Today's target was a STAS/SEC14 domain-containing protein from Pseudomonadota, and the binder was a small protein of 79 residues. Here are the two sequences we started from.

Target sequence: MFEANVYNDGTLIVGRITGVVEPQSFINGIFWQIDSRNVGEVKDGFAQLYYDTDIEEIKVTEEDVRRIAEINSGIGINIGRFRTALVISHPEILSLAKLHQQLAQELGQEVELFETLDEGFAWLGCVNPEPERISL

Starting binder: SKIFTDEVRKKVAKYLLNVVKNPKSPKELKQVFYVLKNLAYDKGGGYDIKEISELIKKAIKGDKEAIEELIKILEELLE

Predicted structure:
Amino acid sequence: MFEANVYNDGTLIVGRITGVVEPQSFINGIFWQIDSRNVGEVKDGFAQLYYDTDIEEIKVTEEDVRRIAEINSGIGINIGRFRTALVISHPEILSLAKLHQQLAQELGQEVELFETLDEGFAWLGCVNPEPERISL
Amino acid sequence: SKIFTDEVRKKVAKYLLNVVKNPKSPKELKQVFYVLKNLAYDKGGGYDIKEISELIKKAIKGDKEAIEELIKILEELLE
Repeated sequence: MFEANVYNDGTLIVGRITGVVEPQSFINGIFWQIDSRNVGEVKDGFAQLYYDTDIEEIKVTEEDVRRIAEINSGIGINIGRFRTALVISHPEILSLAKLHQQLAQELGQEVELFETLDEGFAWLGCVNPEPERISL
Repeated sequence: SKIFTDEVRKKVAKYLLNVVKNPKSPKELKQVFYVLKNLAYDKGGGYDIKEISELIKKAIKGDKEAIEELIKILEELLE
């Protein structure tokens, strides 16, 4: 499951990865971001943070990550420049997140991994907008 | 593995169809290739990725027959 919420008047997206992790969820997220930007709910150049908690099963492969990166490169020009903080603790998801980071950096995107939510938000230049909900 | 649900595949194919019919730049048409490649891959072995790549190259140069064939492929993916 992948859930995303918008904060700070459309300048921050926080996504939570839980339960059964499927590649379809990330594709849905990409097109949700395009739609949200088109209607003004999300601003160009937004910051985003993704974190994992309560993982049950991982159905995403390295091949899926490469395919998602190809799709994102094809659409990325319409989303604008942004920073992505990844706060990933599950070892198998961390391996996939490092691959994502490598592929995104090759496209000129800023993707960084952090051990804590506070470090990730600080790097994005903001504070945790909802500490009671956004927690490990 | 399959990365599109049927619902998302149709939504994405409709988005790409609009791009192909009303491209804002050659770069936008190159971007269609990367998404279309992955839609075709999920649909199975009925599409030749090398052929799709060549159609995109021709469409960037303004080849109207290539554009019409890309539209046909995208319309099939909407089904």

Every structure and every change in binding described here came out of a computational model; none of it was observed at the bench.

The site on the target was mostly helical. One stretch ran from Pro23 to Asp35 and offered a nonpolar face: Pro23, Ile27, Phe31 and Ile34. The other ran from Asp64 to Ile75 and mixed charge (Asp64, Arg67, Glu70) with nonpolar Ile71 and Ile75. Lys59 sat in a nearby loop.

The binder met this site with three elements. Its first five residues formed a loop, with Ile3 and Phe4 against the nonpolar patches. Helix 1 placed Val12 and Tyr15 against Phe31, and Lys11 paired with Asp35. Helix 2 brought Asn38, Tyr41 and Asp42 to Arg67, and Lys37 to Glu70.

Mutations were tried on the best design so far, which I'll call the reference. At first, that was the starting binder.

## Variant 1: N38Q

We began in the middle of helix 2. The binder's Asn38 hydrogen-bonded to the target's Arg67 through its backbone, and its side chain hydrogen-bonded to Arg67 and Glu70 while lying against Arg67 and Ile71. The mutation kept the amide but lengthened the side chain.

N38Q was predicted to be severely harmful, so the reference stayed. The model gave no reliable placement for the variant, so new contacts can't be read. The longer side chain probably fitted poorly where Asn38 had been so closely engaged.

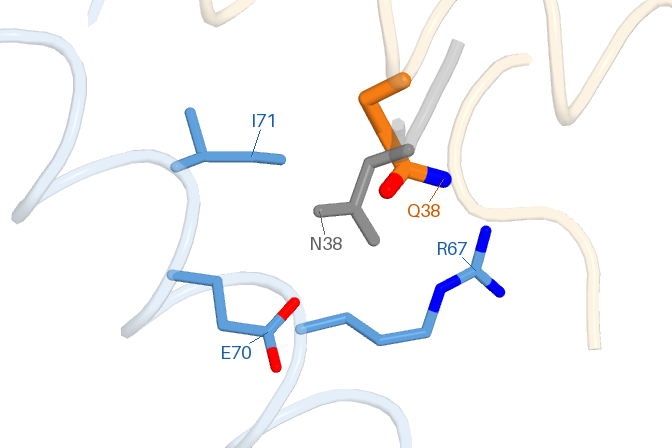
N38Q on the binder, with the old side chain in gray, the new one in orange and the target's Arg67, Glu70 and Ile71 in blue. The close-ups each come from a single predicted structure, whose polar contacts are dashed; only those that persist from model to model count as bonds in the text.

## Variant 2: K11L and V35A

Next came one mutation in each helix. Lys11, in helix 1, formed a salt bridge with the target's Asp35. Val35, in helix 2, rested against Ile75. K11L removed a charge, and V35A trimmed a nonpolar side chain.

Predicted affinity was lower, and the reference was kept. Again the binding pose was too uncertain to interpret. Losing the positive charge opposite Asp35 may have contributed, but the two mutations were never separated.

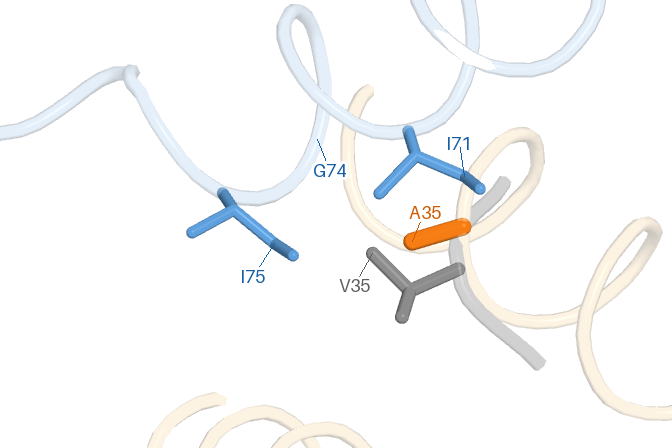
V35A on the binder, near the target's Ile71, Gly74 and Ile75.

## Variant 3: S1A and N38Q

N38Q returned, now with a mutation at the first residue. Ser1 hydrogen-bonded to the target's Asp64, and its backbone hydrogen-bonded to Arg67. Alanine has no hydroxyl. Asn38 still had its contacts with Arg67, Glu70 and Ile71.

The pair was predicted to be much worse than the reference, which didn't change. No dependable pose emerged. Since N38Q alone had already fared very badly, this result said little about S1A.

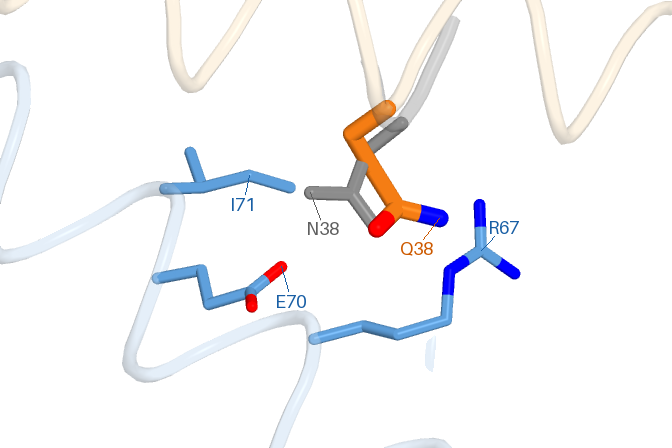
N38Q laid onto the earlier design's pose, with the target's Arg67, Glu70 and Ile71.

## Variant 4: K27R and D42N

Both mutations were in helix 2. Lys27 had no steady contact with the target, and K27R kept its positive charge. Asp42 formed a salt bridge with Arg67, and D42N replaced the acid with a neutral amide.

This variant was predicted to be harmful, though less drastically than the last one. The reference carried on. The model couldn't place the variant with confidence. The likelier culprit was the lost charge opposite Arg67, but that is an inference from a double mutation.

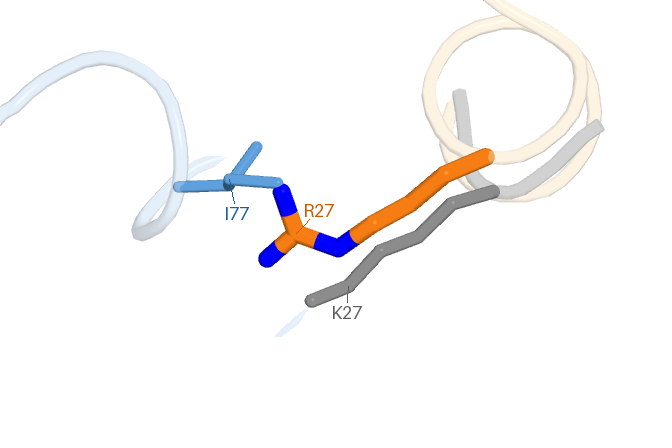
K27R laid onto the earlier design's pose, with the target's Ile77.

## Variant 5: F4K and V12A

Here we turned to nonpolar contacts. Phe4, in the loop, lay against the target's Ile27 and Ile71. Val12, in helix 1, lay against Phe31. F4K put a charged chain in place of an aromatic ring, while V12A only made a nonpolar side chain smaller.

Predicted affinity was far lower, and the reference remained in place. There was no trustworthy pose to inspect. A positive charge suits two isoleucines poorly, which may explain much of the loss, but this variant alone couldn't clear or convict V12A.

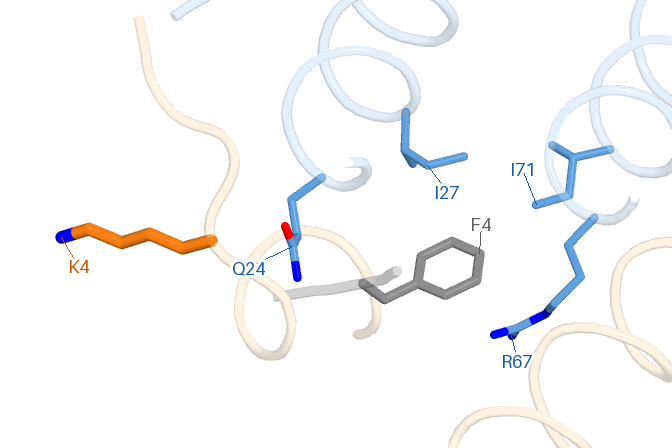
F4K laid onto the earlier design's pose, with the target's Gln24, Ile27, Arg67 and Ile71.

## Variant 6: S1A and D42V

S1A came back with a different partner. Ser1 was still bonded to Asp64 and Arg67, and Asp42 still formed its salt bridge with Arg67. D42V swapped that acid for a nonpolar side chain.

The model predicted a large loss, and the reference was untouched. It offered no pose worth reading. Valine can't pair with Arg67's charge, a plausible part of the problem, but the share due to S1A was unknown.

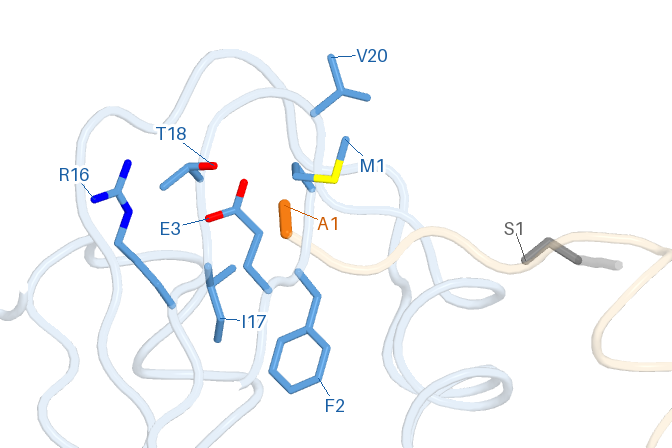
S1A laid onto the earlier design's pose, with nearby target residues including Phe2, Arg16 and Thr18.

## Variant 7: S1Y and I3Q

Two loop residues changed together. Ser1 had its hydrogen bonds to Asp64 and Arg67. Ile3 was nestled among Pro23, Ile27, Asp64 and Arg67. S1Y introduced a large aromatic side chain, and I3Q a polar one.

This too was predicted to be strongly harmful, leaving the reference as it was. The variant's position on the target was unresolved. A polar amide was probably a poor substitute beside Pro23 and Ile27, though the bulk of Tyr1 may also have mattered.

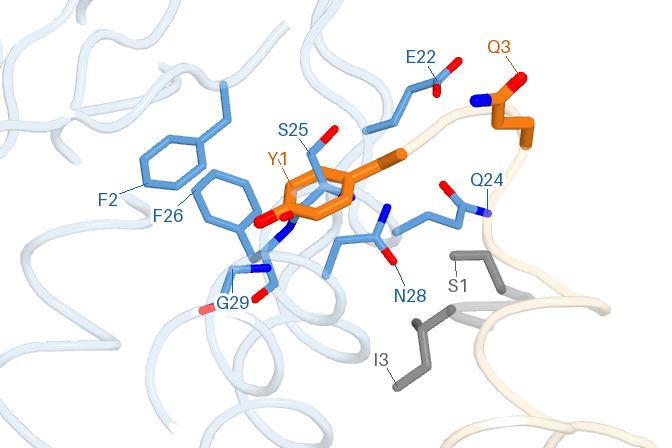
S1Y and I3Q laid onto the earlier design's pose, near the target's Phe2, Gln24, Phe26 and Asn28.

## Variant 8: K2E and N38F

Lys2 hydrogen-bonded to the target's Gln24 through its backbone, so that bond didn't belong to the side chain K2E replaced. Asn38 had both its hydrogen bonds and its packing at Arg67, Glu70 and Ile71. N38F exchanged the amide for an aromatic ring.

Predicted affinity dropped steeply, and the reference held. Once more, the computed pose was unreliable. Phenylalanine's side chain can't replace the amide's hydrogen bonds, which may have counted heavily, with K2E's part left open.

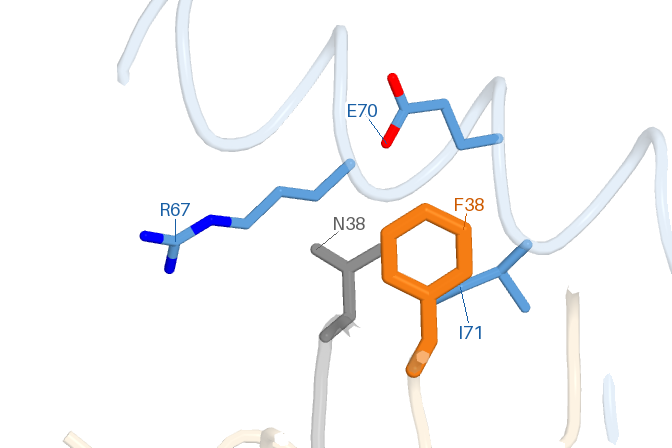
N38F on the binder, facing the target's Arg67, Glu70 and Ile71.

## Variant 9: Y34D

A single mutation followed. Tyr34, in helix 2, made only light contact with the target's Glu70 and Ile71. Y34D replaced the aromatic ring with a small acid.

Even at this lightly used position, the mutation was predicted to be harmful. The reference stayed the same. No confident set of new contacts was available, but a negative charge near Glu70 would be expected to meet repulsion.

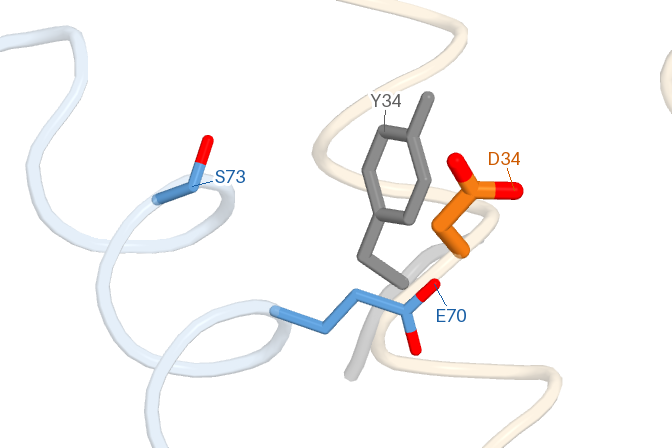
Y34D on the binder, near the target's Glu70 and Ser73.

## Variant 10: V19I and Q31G

Val19, in helix 1, had no steady contact with the target, and V19I made it slightly larger. Gln31, in helix 2, rested against Gly74. Q31G removed its side chain entirely.

This variant was predicted to be very helpful and became the new reference, carrying both mutations. Ile19 still had no steady contact, and Gly31 only grazed Gly74. The contacts didn't explain so large a gain, nor did they show which mutation deserved credit.

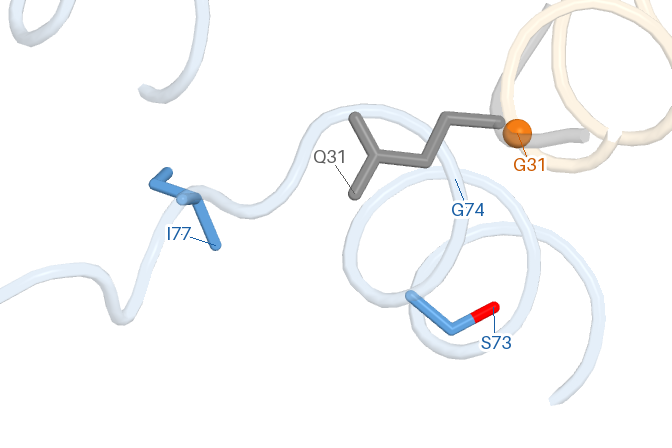
Q31G on the binder, beside the target's Ser73, Gly74 and Ile77.

## Variant 11: K2R and Y34S

On the new reference, Lys2 kept its backbone hydrogen bond to Gln24, while Tyr34 lightly touched Glu70 and Gly74. K2R preserved the charge. Y34S replaced a large ring with a small polar group.

The pair was predicted to be far worse, so the reference didn't move. This time the contacts were readable: Arg2 kept the backbone bond, Ser34 lay against Glu70, and Ser1 gained a backbone hydrogen bond to Glu63. Nothing there accounted for the size of the loss. Losing the aromatic ring was one possible cause.

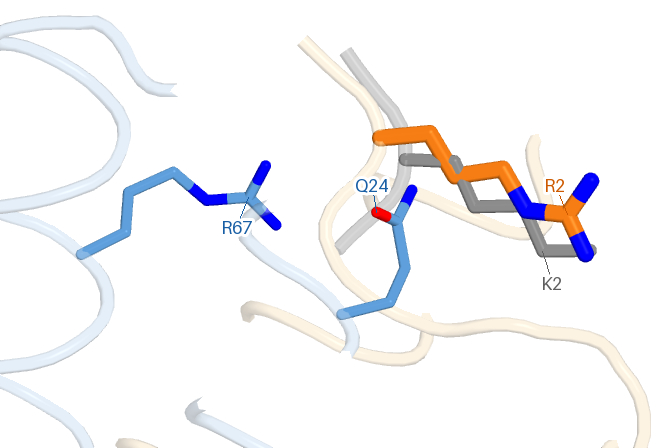
K2R on the binder, with the target's Gln24 and Arg67.

## Variant 12: F4K and T5N

F4K returned with a neighboring mutation. Phe4 still covered Ile27 and Ile71, while Thr5 rested against Gln24. T5N replaced one polar side chain with another.

Predicted affinity was much lower, and the reference survived. The variant had no well-defined pose. The lysine was again a poor chemical match for the isoleucines, though T5N could have added to the damage.

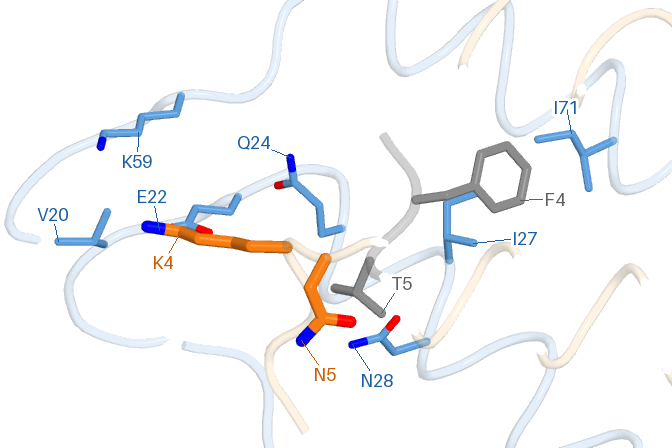
F4K and T5N laid onto the earlier design's pose, near the target's Gln24, Ile27, Lys59 and Ile71.

## Variant 13: I3L

Now for a subtle one. Ile3 lay against the target's Pro23, Ile27, Asp64 and Arg67. Leucine is also nonpolar, with the same number of carbons but a different branching pattern.

I3L was predicted to be harmless: about level with the reference, which was retained. Leu3 touched the same four residues. Ser1 gained a backbone hydrogen bond to Asp64, while Thr5 lost its contact with Gln24 and Asn38 its packing against Arg67. The similar size and nonpolar character of the two side chains probably explained the tie.

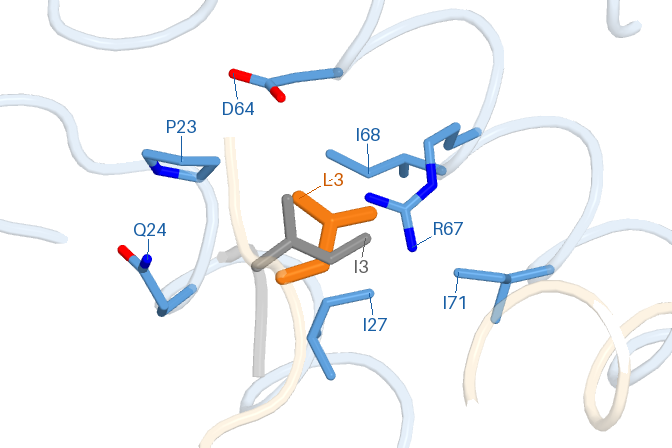
I3L on the binder, among the target's Pro23, Ile27, Asp64 and Arg67.

## Variant 14: I3R and V12L

The same loop position then received a charge. Ile3 had its four neighbors, and Val12 still lay against Phe31. I3R brought in a long, positive side chain; V12L enlarged a nonpolar one.

The prediction was a large loss, and the reference persisted. Yet Arg3 did find partners: a salt bridge with Asp64 and a side-chain hydrogen bond to the backbone of Lys59. Leu12 touched Phe31 and Ile71, and Lys11 came to rest against Phe31. Meanwhile, the backbone bonds from Ser1 to Arg67 and from Lys2 to Gln24 disappeared, as did Val35's contact with Ile75. The new polar contacts apparently didn't repay what was lost, although the two mutations weren't tested apart.

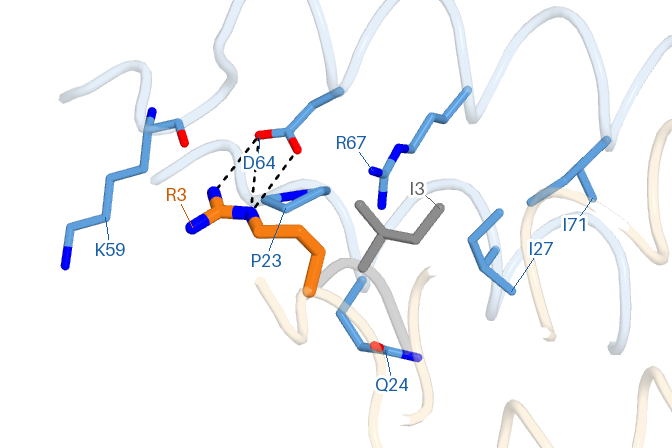
I3R on the binder, near the target's Pro23, Ile27, Lys59 and Asp64.

## Variant 15: F4Q

Phe4 was now tested alone. It rested against Ile27 and Ile71, and F4Q substituted an uncharged polar side chain.

Predicted affinity fell sharply, and the reference was again kept. No reliable pose was found. With no second mutation to blame, the result pointed to a need for nonpolar character here, beyond simply avoiding charge.

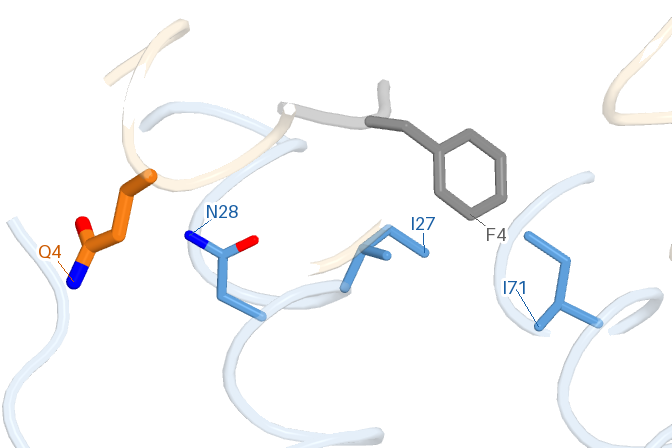
F4Q laid onto the earlier design's pose, with the target's Ile27, Asn28 and Ile71.

## Variant 16: Y41I

Near the end of helix 2, Tyr41 lay against Arg67. The starting model had also shown it hydrogen-bonding to Glu63, but that bond was absent from the current reference. Y41I replaced the aromatic ring and hydroxyl with a smaller aliphatic side chain.

The mutation was predicted to be helpful, and the variant became the reference. Ile41 still lay against Arg67. Lys37 gained packing against Glu70, while Val35 lost contact with Ile75. Perhaps the hydroxyl was dispensable once it had no listed partner; the mixed contact changes didn't settle the matter.

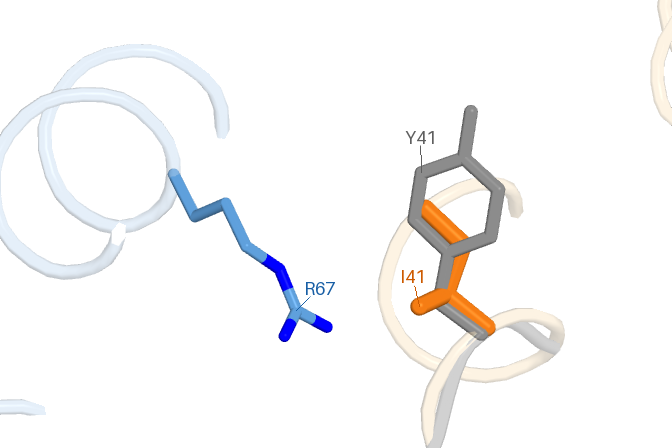
Y41I on the binder, against the target's Arg67.

## Variant 17: I3L and V12A

Two familiar mutations met on this reference. Ile3 still contacted Pro23, Ile27, Asp64 and Arg67, and Val12 still rested against Phe31. I3L changed the branching, while V12A shortened the side chain.

Predicted affinity was higher, and both mutations were carried forward. Leu3 kept all four neighbors and Ala12 stayed against Phe31. Ser1 gained side-chain and backbone hydrogen bonds to Asp64, Val8 reached Ile27, and Asn38 lost its packing against Arg67. The smaller Ala12 may have let the helix settle better. I3L alone had been neutral on an earlier reference, but a combined effect remained possible.

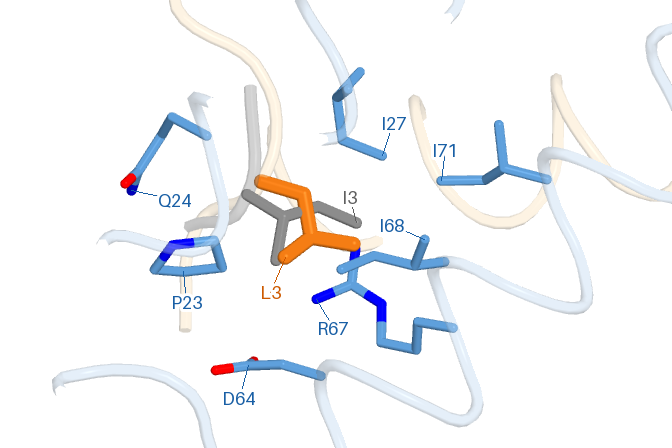
I3L on the binder, near the target's Pro23, Ile27, Asp64 and Arg67.

## The final design

This last variant was the overall best, with predicted affinity far higher than the starting binder's. It carried I3L, V12A, V19I, Q31G and Y41I.

Final binder: SKLFTDEVRKKAAKYLLNIVKNPKSPKELKGVFYVLKNLAIDKGGGYDIKEISELIKKAIKGDKEAIEELIKILEELLE

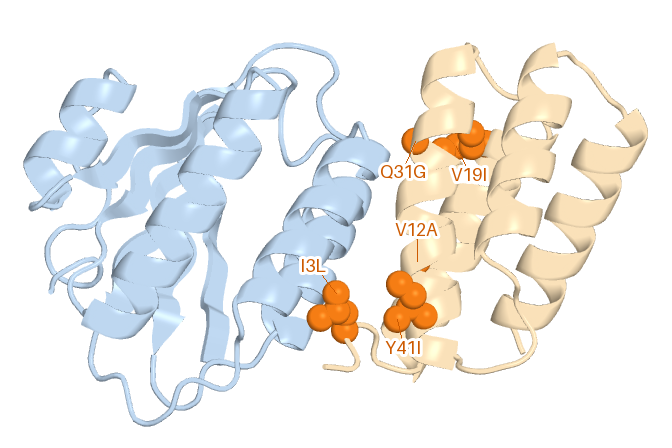
The whole final complex, with the target in pale blue, the binder in pale orange and the side chains that differ from the start as orange spheres.

## What this target wants from a binder

The predictions favored a nonpolar loop tip. Phe4 should stay aromatic and nonpolar against Ile27 and Ile71: glutamine failed alone, and lysine failed in both pairings. Position 3 accepted isoleucine or leucine beside Pro23 and Ile27. Glutamine and arginine fared badly there, though always with a second mutation.

In helix 2, Asn38 was best left alone at Arg67 and Glu70. Even glutamine was strongly unfavorable by itself. An acid at 42 suited Arg67, with the caution that both replacements were tested in pairs. Tyr34 was worth keeping; aspartate near Glu70 was unfavorable on its own. Position 41 favored isoleucine against Arg67.

In helix 1, a small alanine at position 12 was compatible with the best prediction, facing Phe31. Lys11 opposite Asp35 made sense by charge, as did Lys37 opposite Glu70, but neither was tested alone. Ser1 and Lys2 supplied hydrogen bonds worth preserving, with their side-chain preferences still unresolved.

So, favor nonpolar side chains over the isoleucines, match the charges around them, and avoid disturbing Asn38. Keep V19I and Q31G together until they are tested separately, because their large predicted gain remains unexplained.